# Side-chain swaps in an antibody Fv against acetolactate synthase

The target is acetolactate synthase from Chryseobacterium, and the sequence used may represent a single domain. The site is a largely helical surface, rich in arginine and lysine, bordered by loops and a short stretch of strand.

Target sequence: MKTEHKEYTITAYTEDYFGLISRINAIFSRRRISIQTFHVGPSETETVKKFIIVIRETEESVQKITRQMEKQVDVLEVHYHKNPHFTAMEYAS

Starting Fv: VH: EVQLVESGGGLVQPGGSLRLSCAASGFTISNYNMNWVRQAPGKGLEWVSYIPRGNGKQYYADSVKGRFTISRDNAKNSLYLQMNSLRAEDTAVYYCARQETDVYGGELIDNFQYWGQGTLVTVSS VL: DIVMTQSPLSLPVTPGEPASISCRSSQSLGDNDGDTFLDWYLQKPGQSPQLLIYLGSNRFSGVPDRFSGSGSGTDFTLKISRVEAEDVGVYYCMQSDDLYTFGQGTRLEIK

Predicted complex (target, then binder):
């Protein structure tokens, strides 16, 4: 029974995203994780950009991913939350 | 030519403090994540801490969390490790290492290719 | 925390013979078909560590082809097809899946 994948939104704040998009994407492809949504835009702070990334994984996987993102160059802050509308997607037969 | 030179090791009593330095040359330290890795005499390698190049979060091994502080001074092109409340188990050679984080063909490289020669810290009464 | 366990801890080898070093992680370091979050380092006597293998099986630049890495999940192997005198030192595996953890090391010596 495969019941532990949930949908999570990861938010990351960065200073300079030139070249950073490629590095962020590599964190997910390195683990063969499919990205549902990937958005990069401005934040409230002029020099800080905001990444919003949606994935479907276990919470343990999300925690590892966020730690990996935090050690990337120019990443200031990363946090995540479980999406409340997404009930467990059952992959069991 | 990339070089890393550690200094500031020595003999210190348990409960004491020591600050290690790592002077970088051949590259600008503020462009890289930097790390401390230690090796107790006759023992294996243990990762201690890293500091990101930007304003991101520093990380520490559980064994040193709350006692050690990693920092850098970009004007001096140098990395530091402030060690407080030292214990006998902190006795080790301390290396600084430059983190390589590149992307080749969509793969993230995350390893240590440049290391200093190390500086010995001995914690003994 | 991901614990890395190496075996053997001491490996005497006759020159020209193969050597094999095992590394086991307490958690999977990747899927069966994906890249492996495991590197191998060599620390020669009196020297700092040097990278040999990255992402499970990729030889770092300048590393001779007698070195090879394999494995997935929790079990990984470094092989040296023909040991040479310059291969003496301590070999470490390192996981990079969640921060960094080294194995305890395997001392390779010529007998």
């Amino acid at each position: 029974m495969k019941t532990e994948h949930k949908e999570y939104t990861i938010t990351a704040y960065t200073e300079d995203y030139f070249g950073l998009i490629s590095r962020i994407n590599a964190i997910f492809s390195r683990r063969r994780i499919s990205i549902q949504t990937f958005h990069v835009g401005p934040s409230e702070t002029e020099t800080v950009k905001k990444f919003i990334i949606v994935i479907r994984e276990t919470e343990e996987s999300v925690q590892k991913i966020t730690r990996q993102m935090e050690k990337q160059v120019d990443v200031l802050e990363v946090h995540y939350h479980k999406n409340p509308h997404f009930t467990a997607m059952e992959y069991a037969s | 030519e990339v070089q890393l030179v550690e200094s500031g090791g020595g003999l210190v009593q348990p409960g004491g403090s020591l600050r290690l330095s790592c002077a970088a040359s051949g590259f600008t330290i503020s462009n890289y994540n930097m790390n401390w890795v230690r090796q107790a005499p006759g023992k294996g390698l243990e990762w201690v801490s890293y500091i990101p190049r930007g304003n991101g979060k520093q990380y520490y091994a559980d064994s040193v969390k709350g006692r050690f502080t990693i920092s850098r001074d970009n004007a001096k092109n140098s990395l530091y490790l402030q060690m407080n409340s030292l214990r006998a188990e902190d006795t080790a050679v301390y290396y600084c290492a430059r983190q390589e984080t590149d992307v080749y063909g969509g793969e993230l490289i995350d390893n240590f290719q440049y290391w200093g020669q190390g500086t010995l810290v001995t914690v003994s009464s | 925390d991901i614990v890395m366990t190496q075996s053997p801890l001491s490996l005497p080898v006759t020159p020209g013979e193969p050597a094999s070093i095992s590394c086991r992680s307490s958690q999977s370091l990747g899927d069966n078909d994906g890249d492996t979050f495991l590197d191998w380092y060599l620390q020669k006597p009196g020297q700092s560590p040097q990278l040999l293998i990255y992402l499970g099986s990729n030889r770092f630049s300048g590393v001779p082809d007698r070195f090879s890495g394999s494995g997935s999940g929790t079990d990984f192997t470094l092989k040296i097809s023909r040991v040479e005198a310059e291969d003496v030192g301590v070999y470490y595996c390192m996981q990079s899946d969640d921060l960094y953890t080294f194995g305890q090391g395997t001392r390779l010596e010529i007998k």

All structures and binding outcomes described here are computed, and none is measured. Numbering runs sequentially along each chain. Antibody residues are marked heavy or light, and unmarked residues belong to the target.

In the starting model, target K71 forms a salt bridge with heavy D110, rests against heavy Y50, and hydrogen-bonds to light Y100 and, through its backbone, to heavy N33. Light D31 pairs with R32, light D97 with R31 and K64, and light D98 with R67. Each candidate is compared with the parent sequence, the best design up to that point.

## Heavy V103I + light F37Y

Heavy V103I + light F37Y leaves predicted affinity about unchanged. In CDR-H3, isoleucine lies against R23 as valine does, so the extra carbon finds no new partner. In CDR-L1, phenylalanine's packing against R30 and R31 gives way to glancing contact with R30 and Q68. Neither swap is kept.

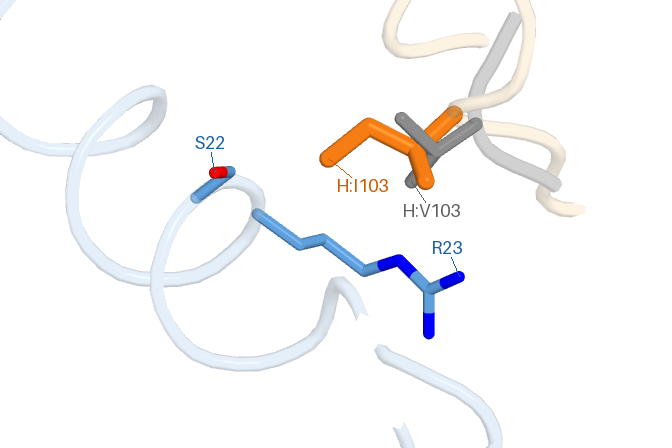
Heavy V103I beside target S22 and R23, with the old binder overlaid on the new pose, the old side chain gray, the new one orange and target residues blue. Each close-up shows one of several predicted models, with close polar atoms joined by dashes; the text follows the consensus of the predictions, so the two can differ.

## Light D98Q

Light D98Q ranks about level with the parent sequence and is not retained. This CDR-L3 position trades its salt bridge to R67 for a hydrogen bond and packing, while the light D31 salt bridge to R32 also disappears. A negative charge at light 98 appears dispensable, despite the basic surroundings.

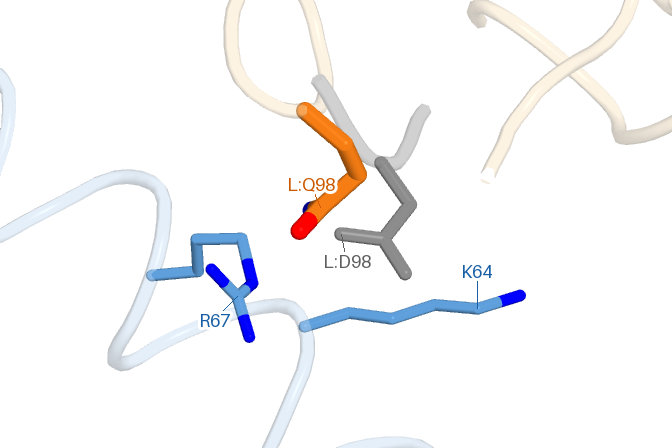
Light D98Q with target K64 and R67.

## Light F37Y

With light F37Y alone, predicted affinity holds steady. Tyrosine still rests against R30 but no longer against R31, and its hydroxyl makes no evident hydrogen bond to the target. The starting design remains the parent sequence.

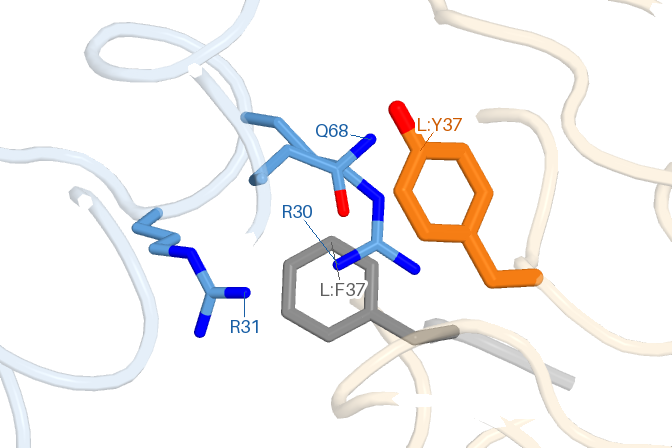
Light F37Y near target R30, R31 and Q68.

## Heavy T101V + heavy G106N

Heavy T101V + heavy G106N, both in CDR-H3, makes little difference to the ranking. Replacing threonine's hydroxyl with a methyl firms up a marginal contact with hydrophobic V73, and heavy L108 settles against A26. Heavy 106 has no stable target contact as either glycine or asparagine. The added packing brings no net gain, and the pair is dropped.

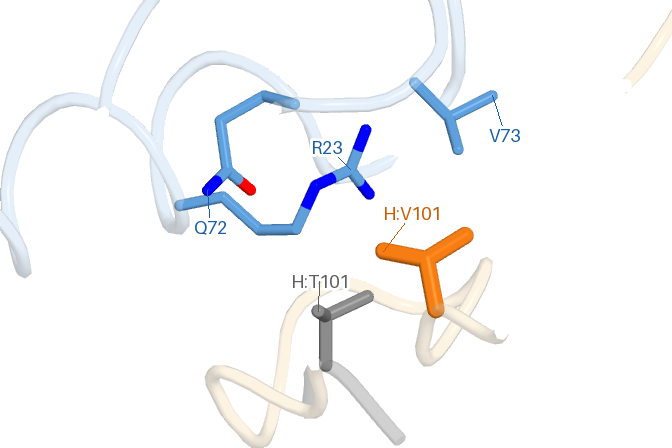
Heavy T101V with target R23, Q72 and V73.

## Heavy G54Y + light D31N

On making heavy G54Y + light D31N, predicted affinity increases greatly. In CDR-H2, glycine has no lasting contact, whereas tyrosine hydrogen-bonds to E15 and lies against E15, V75 and L76. In CDR-L1, asparagine stays against R32 but gives up the salt bridge. Heavy L108 also gains contact with A26.

An aromatic ring covering a hydrophobic patch is a plausible source of the gain, although neither swap is tested alone. Both enter the parent sequence.

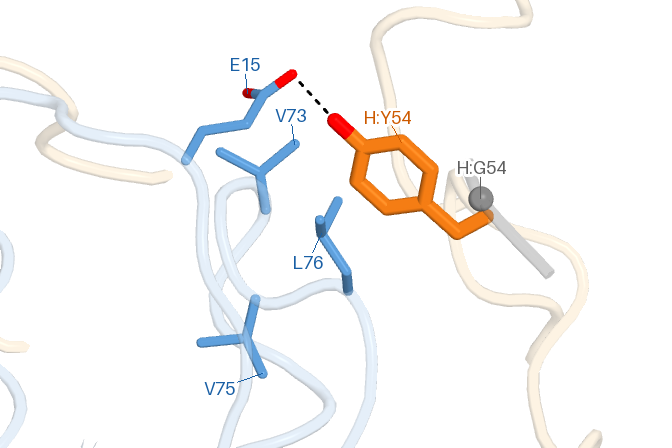
Heavy G54Y with target E15, V73, V75 and L76, the old binder superimposed on the new pose.

## Heavy Y50K + light S96T

The candidate carrying heavy Y50K + light S96T ranks far lower. In the parent sequence, heavy Y50 of CDR-H2 supports K71 and hydrogen-bonds to the E70 backbone, while light S96 of CDR-L3 makes a backbone hydrogen bond to K71. Neither replacement holds a target contact, the pose shifts, and heavy Y54 loses its bond to E15. Putting a positive charge in place of a ring beside K71 is probably unfavorable, though the threonine may contribute.

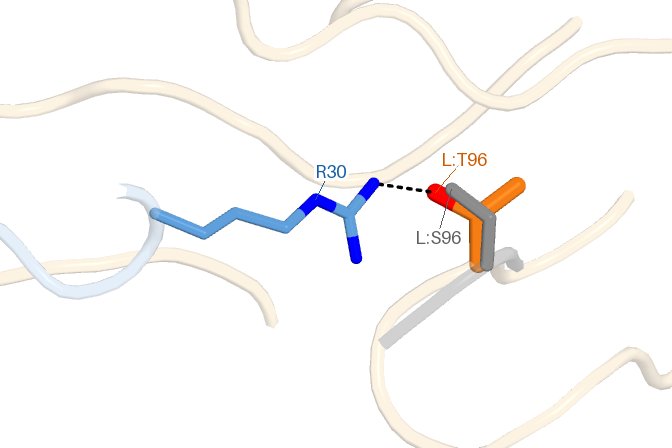
Light S96T and target R30, with the old binder overlaid on the new pose.

## Heavy L108R + light S96T

With heavy L108R + light S96T, predicted affinity decreases. The CDR-H3 leucine sits against R23, A26 and I27, but arginine leaves this patch and brings its positive charge close to R30. Light T96 makes backbone hydrogen bonds to Q68 and K71, and heavy E107 gains a salt bridge to R31. Lost nonpolar packing and charge repulsion may outweigh these contacts, but the two swaps cannot be separated.

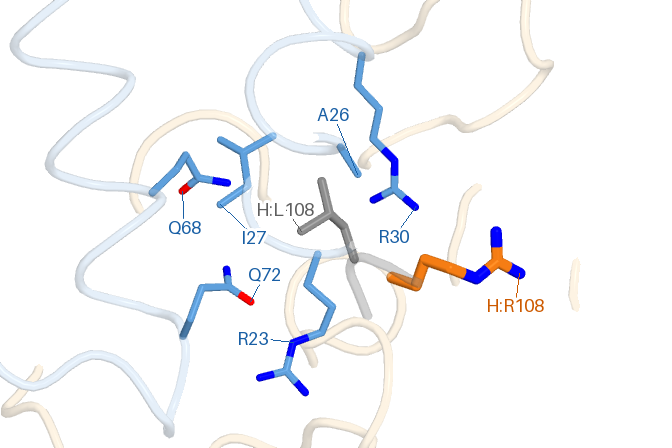
Heavy L108R among target R23, A26, I27, R30, Q68 and Q72.

## Heavy G106S + heavy E107D

Heavy G106S + heavy E107D ranks alongside the parent sequence and is set aside. The original CDR-H3 residues only brush the region around R23. Serine now rests against S22, and both new residues make backbone hydrogen bonds to R30. Such bonds may do little more than replace bonds to water.

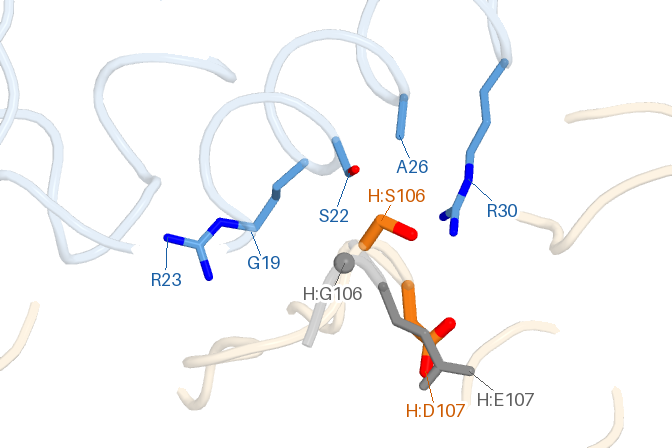
Heavy G106S + heavy E107D with target G19, S22, R23, A26 and R30.

## Light S96L + light D98W

Light S96L + light D98W ranks lower. Leucine loses the backbone hydrogen bond to K71, and tryptophan spreads over Q63, K64 and R67 in place of the salt bridge. CDR-L1 picks up contacts, but heavy Y54 no longer packs against E15 and heavy Q99 loses its bond to the K71 backbone. Added bulk in CDR-L3 may favor light-chain contacts at the heavy chain's expense.

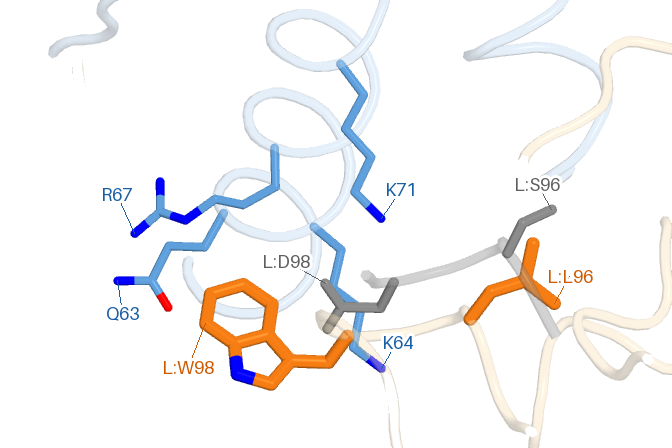
Light S96L + light D98W beside target Q63, K64, R67 and K71.

## Heavy G106N

When heavy G106N is made alone, predicted affinity decreases sharply. Glycine skims G19, S22 and R23, whereas asparagine hydrogen-bonds to S22. Elsewhere, light N31 leaves R32 and light D35 loses its salt bridge to R30.

The local contacts do not explain so large a drop. The same swap is tolerated with heavy T101V in the starting design, where it has no stable target contact, so its effect seems to depend on context.

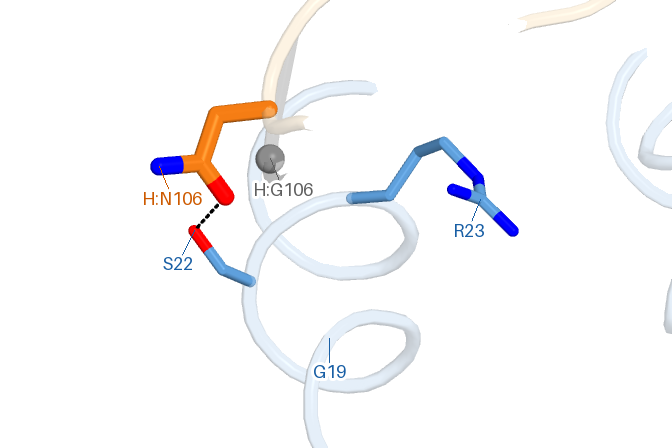
Heavy G106N near target G19, S22 and R23.

## Light F37L

Light F37L increases predicted affinity and is carried forward. Phenylalanine in the parent sequence contacts R30 and Q68, while leucine keeps only R30. That arginine gains a salt bridge with light D97 and a backbone hydrogen bond with light L29, as the salt bridges from light D35 to R30 and light D33 to R32 lapse. Since tyrosine brings no gain here, a smaller, nonaromatic side chain may give R30 room to find better partners.

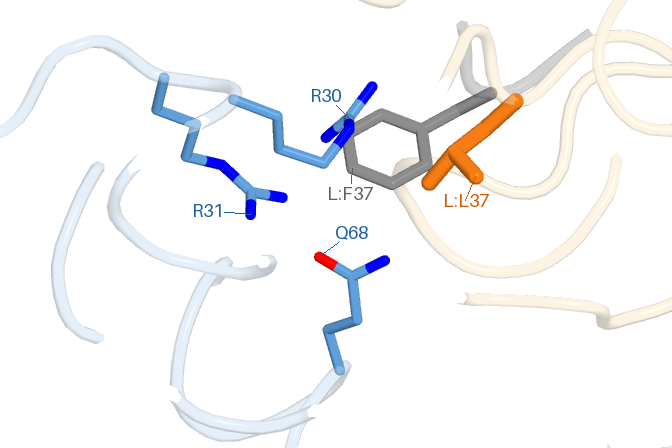
Light F37L with target R30, R31 and Q68.

## Heavy Q99W + heavy G106Y

Heavy Q99W + heavy G106Y ranks much lower than the parent sequence. Tryptophan lies against K71 but forfeits glutamine's hydrogen bond to its backbone, and tyrosine reaches F18 and G19. Heavy V103 and heavy G105 lose backbone hydrogen bonds to R23, and heavy L108 leaves A26. One or both large rings probably disturb the fit of CDR-H3.

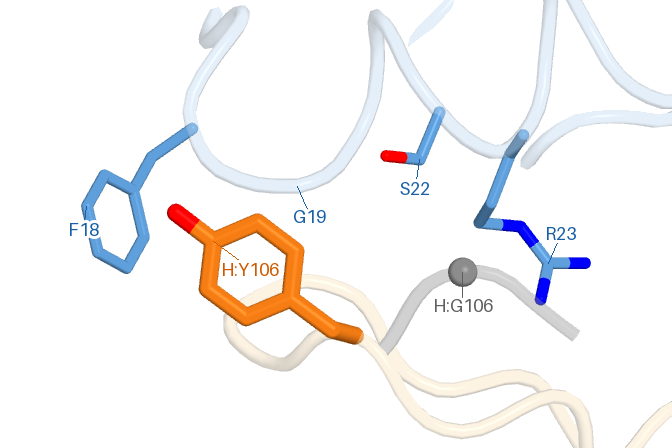
Heavy G106Y beside target F18, G19, S22 and R23.

## Heavy N33R + light D35S

For heavy N33R + light D35S, predicted affinity decreases steeply. The CDR-H1 arginine keeps the bond to the K71 backbone and also reaches that of Q72, while the CDR-L1 serine loses a faint contact with R30. Around them, heavy R53 loses its salt bridge to E15, heavy Q99 its bond to K71, and heavy T101 its packing against V73. A long, charged side chain may crowd this region, though its effect is not isolated.

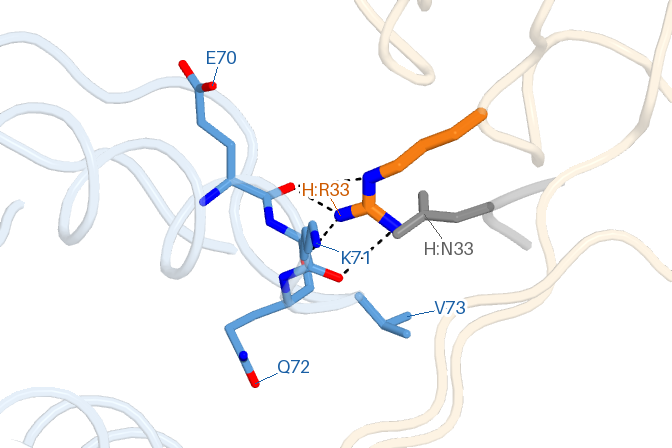
Heavy N33R with target E70, K71, Q72 and V73.

## Heavy N55S

Heavy N55S has no appreciable effect on predicted affinity. Neither side chain at this CDR-H2 position engages the target consistently, which fits the neutral result. Asparagine stays.

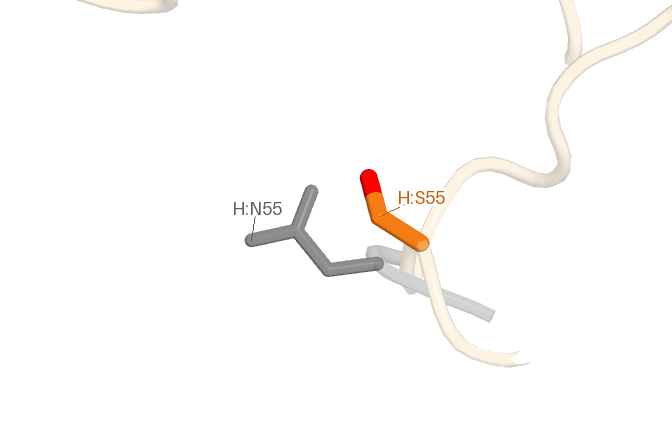
Heavy N55S, with no target residue near enough to draw.

## Heavy Y104I + light Y100P

The candidate with heavy Y104I + light Y100P ranks lower. The CDR-H3 tyrosine only grazes F18 and G19, the CDR-L3 tyrosine likewise K71, and neither replacement maintains contact. Heavy T101 moves from V73 to K71, and heavy Q99 loses its bond to the K71 backbone. The cost may be indirect, since tyrosines can support neighboring loops and proline restricts the backbone.

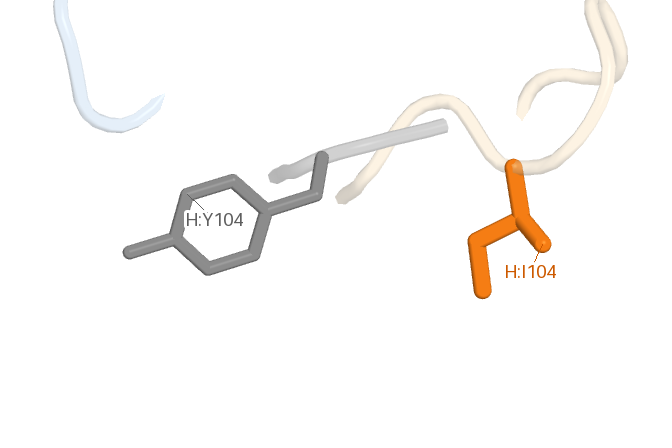
Heavy Y104I, with the old binder overlaid on the new pose and no target residue near enough to draw.

## Heavy P52L + light D98G

Heavy P52L + light D98G ranks higher and becomes the parent sequence. In CDR-H2, proline has no stable contact, whereas leucine rests against E70 and K71. Glycine surrenders the salt bridge to R67, a loss also tolerated with light D98Q.

The pose shifts, and heavy Y54 now hydrogen-bonds to the D74 backbone. Heavy R53 leaves E15 and bonds to the K71 backbone as heavy Q99 ceases to. The gain could come from leucine's packing, from the room glycine leaves, or from both.

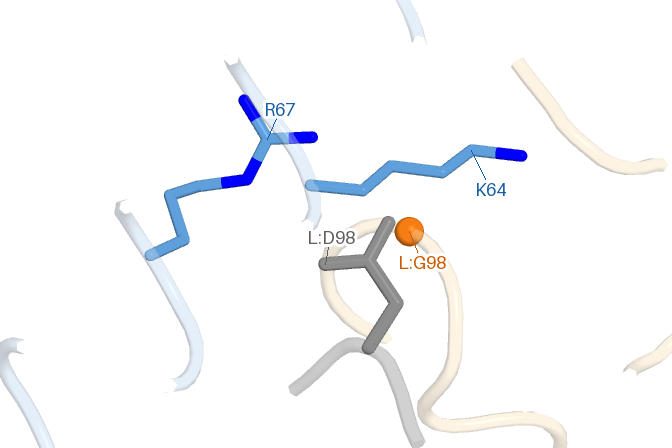
Light D98G beside target K64 and R67.

## Heavy D110P + light D97E

With heavy D110P + light D97E, predicted affinity decreases greatly. Proline removes the CDR-H3 salt bridge to K71. In CDR-L3, the longer glutamate still pairs with R31 but no longer with K64. Heavy L52 and heavy R53 also lose their contacts with K71, and heavy Y54 its bond to D74. Lost charge pairing is a likely cause, perhaps with backbone strain from proline, but each swap's share is unknown.

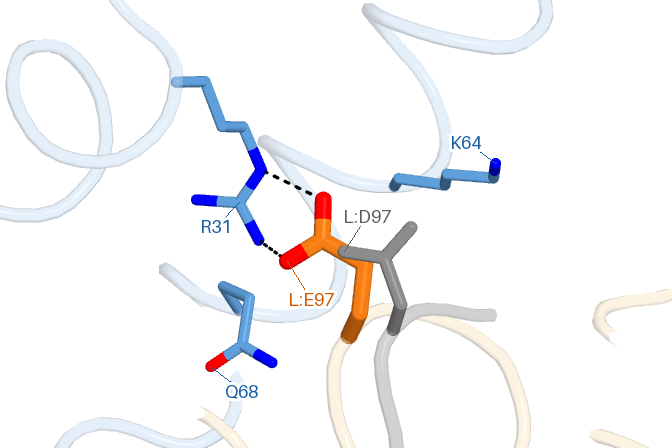
Light D97E with target R31, K64 and Q68.

## Heavy P52L + heavy G54Y + light D31N + light F37L + light D98G

The best design combines these five swaps and ranks far higher than the start. Its interface is predicted with confidence, although actual binding is untested.

Final Fv: VH: EVQLVESGGGLVQPGGSLRLSCAASGFTISNYNMNWVRQAPGKGLEWVSYILRYNGKQYYADSVKGRFTISRDNAKNSLYLQMNSLRAEDTAVYYCARQETDVYGGELIDNFQYWGQGTLVTVSS VL: DIVMTQSPLSLPVTPGEPASISCRSSQSLGNNDGDTLLDWYLQKPGQSPQLLIYLGSNRFSGVPDRFSGSGSGTDFTLKISRVEAEDVGVYYCMQSDGLYTFGQGTRLEIK

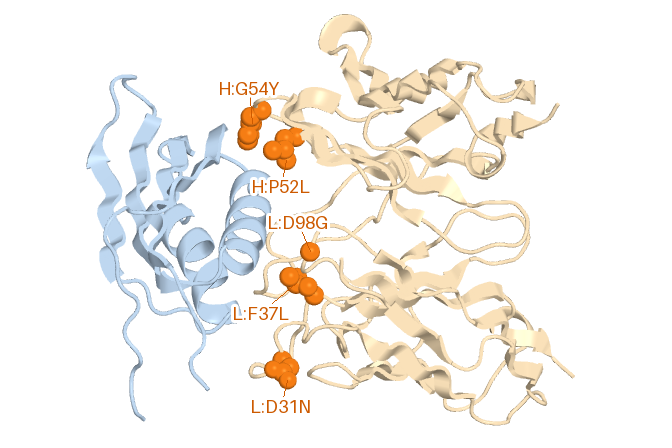
The whole final complex, with the target pale blue, the binder pale orange and side chains that differ from the start shown as orange spheres.

## What the predictions favor

The predictions favor a binder that surrounds target K71. Heavy D110 supplies the countercharge, heavy Y50 and heavy L52 provide packing, and light Y100 adds a hydrogen bond, while heavy N33, heavy R53 and heavy T101 bond to its backbone. Heavy K57 and heavy Y59 hold the adjacent E70.

Around this center, the preferred design has an aromatic residue at heavy 54 covering V73 through L76, a leucine at heavy 108 against A26, and a compact aliphatic side chain at light 37 beside R30. Aspartate at light 97 spans R31 and K64, but the basic surface does not need an acid at every position, as light 31 and light 98 both lose their charge in higher-ranking candidates.

The models disfavor new positive charge at heavy 33, 50 or 108, bulky replacements at heavy 99 or light 96 and 98, and proline at heavy 110 or light 100, although all of these lessons rest on paired swaps. Heavy 106 is safest kept small. Added contacts often fail to increase predicted affinity, particularly when they displace the interactions around K71.